Interviewer: How does an antibody grip a surface that mixes acidic and basic side chains on its helices with hydrophobic ones on its strands? That is the problem posed by this site on an ABM domain-containing protein from Pseudomonadota.

The target sequence is: MPKLAIIATIDVAPGTRDKVLPLLMAHRTRSLKDEPGTLEFNVLVPRDDAAKLLLHEVYQDEAAFEAHRNAPSIAQFRKESAEFGVKVAGTWCTPAE

The starting Fv, with its heavy chain (HC) and light chain (LC) each numbered sequentially, is: VH: QVQLVQSGAEVKKPGSSVKVSCKASGYTFTSYTMHWVRQAPGQGLEWMGWINPGNGNAQYNEKFKGRVTITADKSTSTAYMELSSLRSEDTAVYYCARSEPGLLYWGQGTTVTVSS VL: DIQMTQSPSSLSASVGDRVTITCKASQNIDNELAWYQQKPGKAPKSLISSASTLQSGVPSRFSGSGSGTDFTLTISSLQPEDFATYFCQQSYNAPYTFGQGTKVEIK

Designer: Charges need suitably placed partners, and hydrophobic groups need cover. All structures and binding effects here are predictions, not experimental findings.

Interviewer: What does HC P101R do in CDR-H3?

Designer: It is predicted to bind more tightly and becomes the parent sequence. Pro101 rests against target Glu62 and Trp92. Arg101 keeps the Trp92 contact and adds a backbone hydrogen bond to Glu62. Its positive charge may also offset HC Glu100, which now lies near that acid.

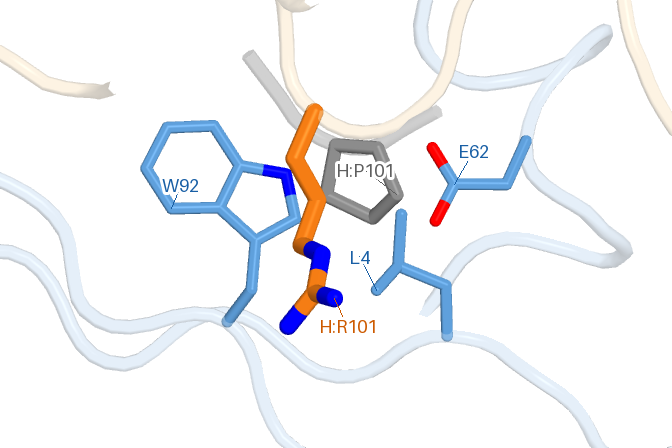
HC P101R is shown with target Leu4, Glu62 and Trp92, with the old side chain gray, the new one orange and target residues blue. Only one of the repeated predictions is pictured each time, with dashes for its possible hydrogen bonds; some don't hold up in repeat predictions, and the text doesn't count them.

Interviewer: And HC G54R, in CDR-H2?

Designer: The ranking hardly moves, so the parent sequence stays. Gly54 has no stable contact, whereas arginine reaches target Gln60 and forms a salt bridge with Asp61. Perhaps that pairing only repays the cost of displacing water and restraining a long side chain.

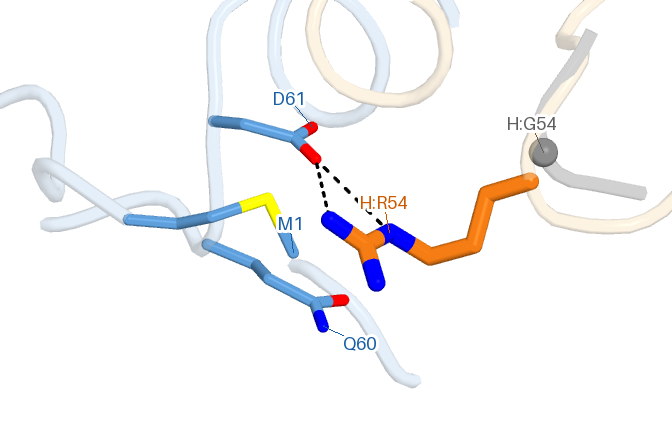
HC G54R is shown with target Met1, Gln60 and Asp61.

Interviewer: What about LC Y96P, in CDR-L3?

Designer: It ranks lower and is dropped. Tyr96 hydrogen-bonds to target Glu66 and Asn70, while proline makes no lasting contact. New hydrogen bonds from HC Thr33 and Ser99 to target Glu66, and LC Asn93 to target Arg78, apparently fail to compensate.

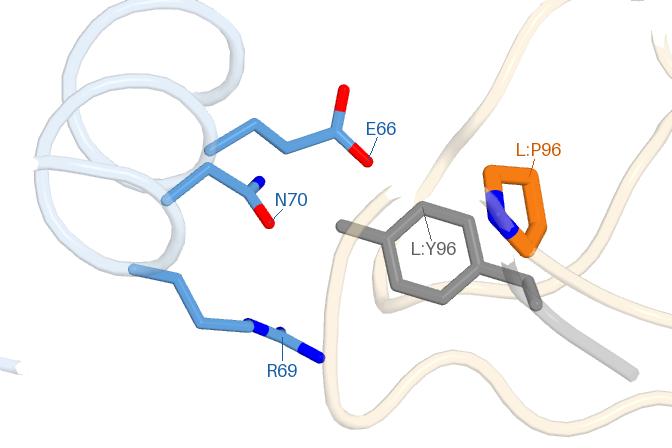
LC Y96P is shown with target Glu66, Arg69 and Asn70.

Interviewer: How does HC Y32R fare in CDR-H1?

Designer: This design is predicted to bind more weakly, so Tyr32 stays. The ring lies against target Glu62, and arginine replaces that contact with a salt bridge. A broad ring may suit this spot better than a complementary charge.

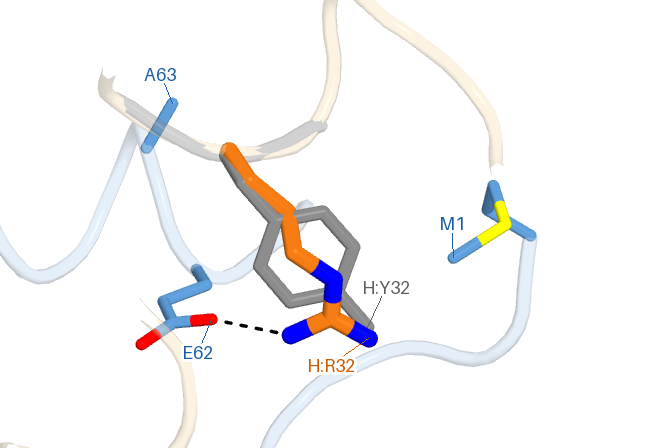
HC Y32R is shown with target Met1, Glu62 and Ala63.

Interviewer: What happens with LC D30T, in CDR-L1?

Designer: It ranks worse and is set aside. Asp30 sits against target Lys87 and Val88 and hydrogen-bonds to the Val88 backbone. Threonine only grazes Val88, so the loop probably loses an anchor on that strand.

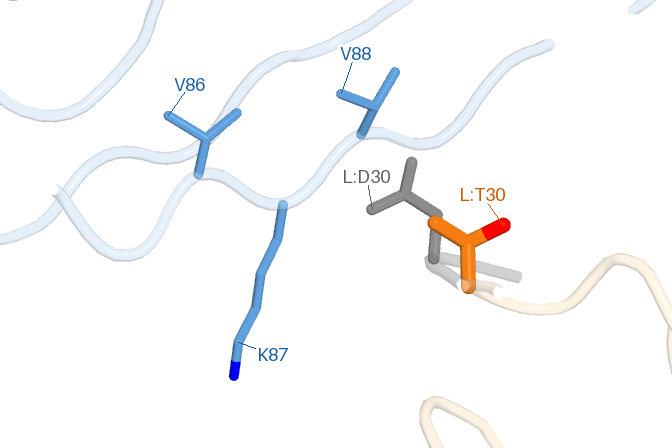
LC D30T is shown with target Val86, Lys87 and Val88.

Interviewer: And HC Y32F together with HC R101T?

Designer: The pair ranks far lower, and neither is kept. Phe32 retains target Glu62 and adds Met1. Thr101 still meets target Trp92 but loses the backbone hydrogen bond to Glu62, which bonds to HC Thr33 and Ser99 instead. LC Ala94 also loses a backbone hydrogen bond to target Asn70. The blame cannot be divided between the substitutions.

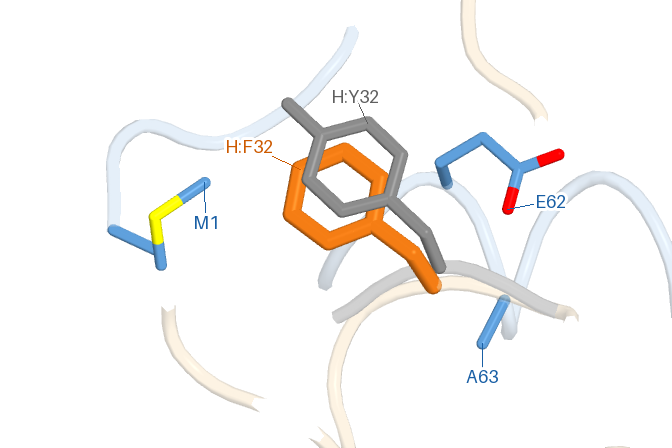
HC Y32F is shown with target Met1, Glu62 and Ala63.

Interviewer: What does HC R101W do alone?

Designer: Weaker binding is predicted, and Arg101 remains. Tryptophan keeps the contact with target Trp92 but loses the backbone hydrogen bond to Glu62, and the surrounding bonds shift as they do with threonine. Touching Trp92 seems insufficient, even though HC Glu100 is no longer close to target Glu62.

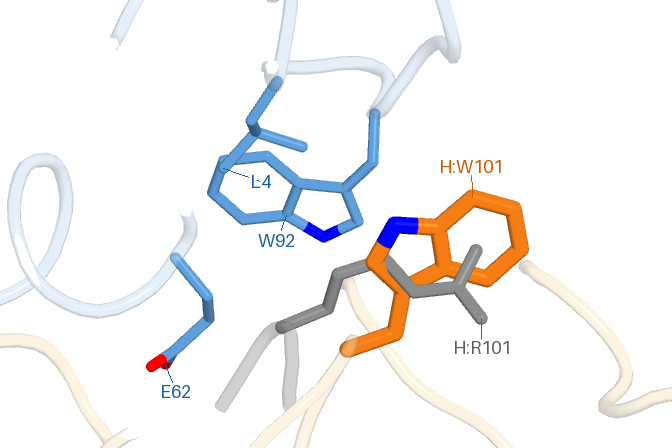
HC R101W is shown with target Leu4, Glu62 and Trp92.

Interviewer: How about HC N52G, in CDR-H2, with HC R101K?

Designer: That ranks far worse and is discarded. In the parent sequence, Asn52 brushes target Ala63 and Arg101 engages Glu62 and Trp92. The new complex has no reliable predicted arrangement, so contacts cannot explain the result. Lysine preserves the charge and glycine may loosen its loop, but either could be responsible.

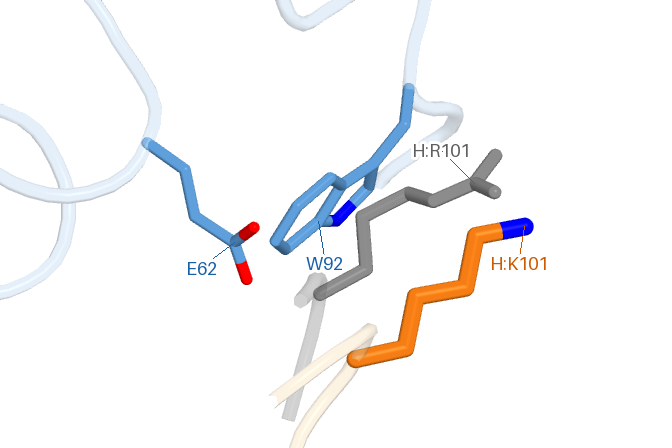
HC R101K is shown with target Glu62 and Trp92.

Interviewer: And HC S31K in CDR-H1 with LC Y92T in CDR-L3?

Designer: The design ranks lower, leaving the parent sequence unchanged. Lys31 keeps serine's contact with target Asp61 and its backbone hydrogen bonds to Glu62 and Ala63, and adds Met1. Tyr92 lies along target Arg78 and hydrogen-bonds to it, whereas threonine only skims Arg69 and Arg78. That loss is a plausible cause, though neither substitution is isolated.

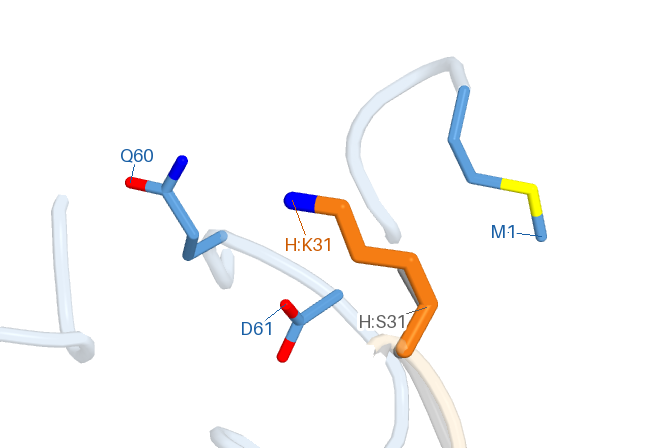
HC S31K is shown with target Met1, Gln60 and Asp61.

Interviewer: What comes of HC Y32I?

Designer: It is predicted to bind more weakly and is not kept. Isoleucine makes only glancing contact with target Glu62 and Ala63, where tyrosine lies firmly against Glu62. Together with the arginine result, this suggests that the ring's shape matters.

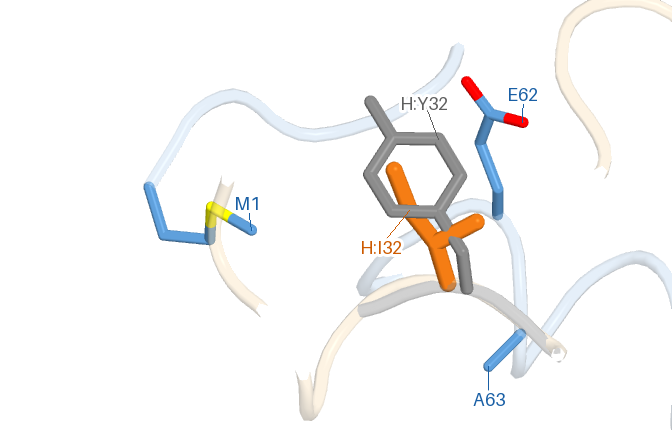
HC Y32I is shown with target Met1, Glu62 and Ala63.

Interviewer: And HC T30E, in the same loop?

Designer: It ranks about level, so Thr30 stays. Both side chains are only just within reach of target Asp61 and Ala63, probably too peripheral for the charge to matter.

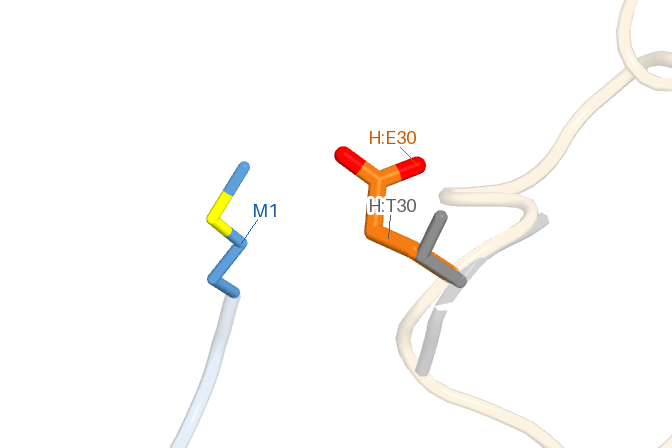
HC T30E is shown with target Met1.

Interviewer: What about LC N31W in CDR-L1 with LC S91F in CDR-L3?

Designer: This design ranks higher, and both substitutions enter the parent sequence. Asn31 only brushes target Val88, Ala89 and Gly90, while tryptophan spreads over Ala89, Gly90 and Trp92. Small target residues plausibly leave room for a flat ring. Phe91 keeps serine's backbone hydrogen bond to target Arg69 and also presses against that residue. HC Arg101 gains a contact with target Leu4 and a salt bridge with Glu62. The credit belongs to the pair.

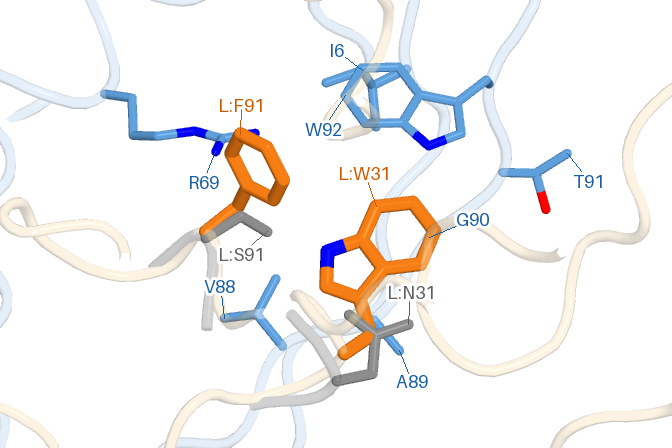
LC N31W and S91F are shown with target Ile6, Arg69, Val88, Ala89, Gly90, Thr91 and Trp92.

Interviewer: How does HC S31D compare?

Designer: Predicted binding is essentially unchanged, and Ser31 remains. Aspartate brings a like charge near target Asp61, but keeps the contacts with Met1 and Asp61 and the backbone hydrogen bonds to Glu62 and Ala63. This position seems to rely mostly on its main chain.

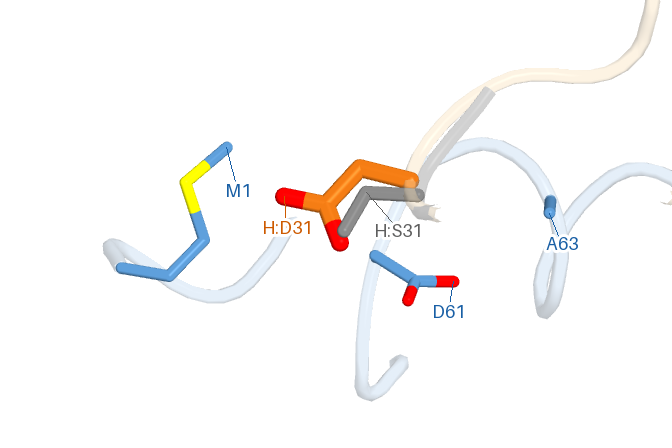
HC S31D is shown with target Met1, Asp61 and Ala63.

Interviewer: And LC D30P?

Designer: It ranks worse, so Asp30 stays. Proline still touches target Val88 but loses the hydrogen bond to its backbone, as threonine does, which suggests that bond matters. LC Asn28 gains one to the target Val86 backbone, but HC Arg101 loses target Leu4 and its salt bridge with Glu62.

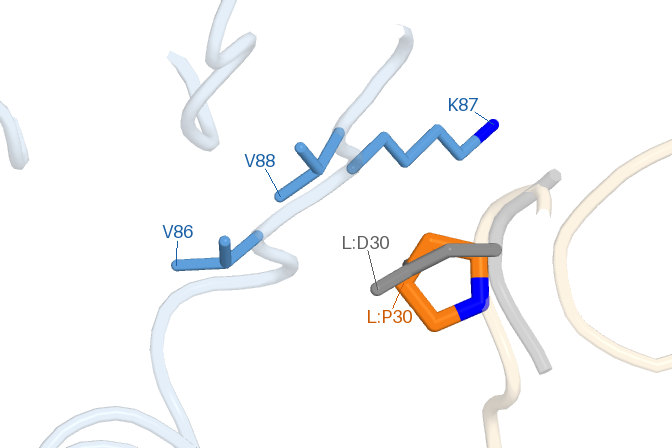
LC D30P is shown with target Val86, Lys87 and Val88.

Interviewer: What does HC T33F do in CDR-H1?

Designer: Tighter binding is predicted, and it joins the parent sequence. Thr33 contacts target Ala63 and Glu66, and phenylalanine extends to Ala67, probably covering the helix better. HC Ser31, His35 and Trp50 gain hydrogen bonds to target Asp61, Glu66 and Asn70, respectively. Meanwhile, HC Ser31 loses its backbone bond to target Glu62, and LC Tyr96 loses its bond to target Glu66 and its contact with Arg69.

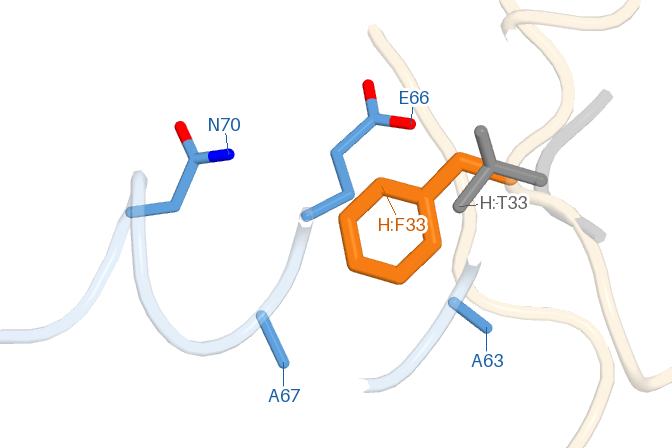
HC T33F is shown with target Ala63, Glu66, Ala67 and Asn70.

Interviewer: Which design is best overall?

Designer: The one combining HC P101R and T33F with LC N31W and S91F. It ranks far higher than the start, with a confidently predicted interface.

Its sequence is: VH: QVQLVQSGAEVKKPGSSVKVSCKASGYTFTSYFMHWVRQAPGQGLEWMGWINPGNGNAQYNEKFKGRVTITADKSTSTAYMELSSLRSEDTAVYYCARSERGLLYWGQGTTVTVSS VL: DIQMTQSPSSLSASVGDRVTITCKASQNIDWELAWYQQKPGKAPKSLISSASTLQSGVPSRFSGSGSGTDFTLTISSLQPEDFATYFCQQFYNAPYTFGQGTKVEIK

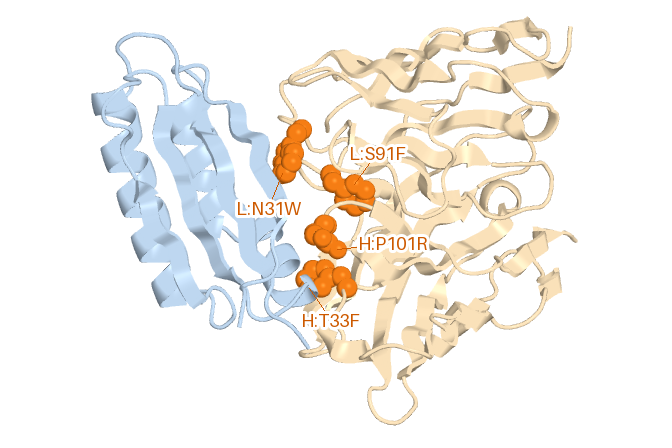
The final complex is shown with the target pale blue, the binder pale orange and the side chains that differ from the start as orange spheres.

Interviewer: So what does this target want from a binder?

Designer: The predictions favor aromatic rings over its small residues: HC Phe33 on target Ala63 and Ala67, and LC Trp31 across target Ala89 and Gly90, reaching Ile6 and Trp92. LC Trp31 is supported only in combination with LC Phe91, beside target Arg69. Around target Glu62, they favor arginine at HC 101 and tyrosine at HC 32.

They also favor keeping the polar anchors: LC Asp30 to the target Val88 backbone, LC Tyr96 to target Asn70, and probably LC Tyr92 to target Arg78. LC Glu32 pairs with target Arg69 in both the starting and final designs, though no substitution tests it.

Added charge at HC 30, 31 or 54 brings no predicted gain. What the predictions disfavor is replacing HC Arg101, trading the HC Tyr32 ring for a salt bridge or a branched side chain, and putting in proline or threonine where it removes an anchoring hydrogen bond.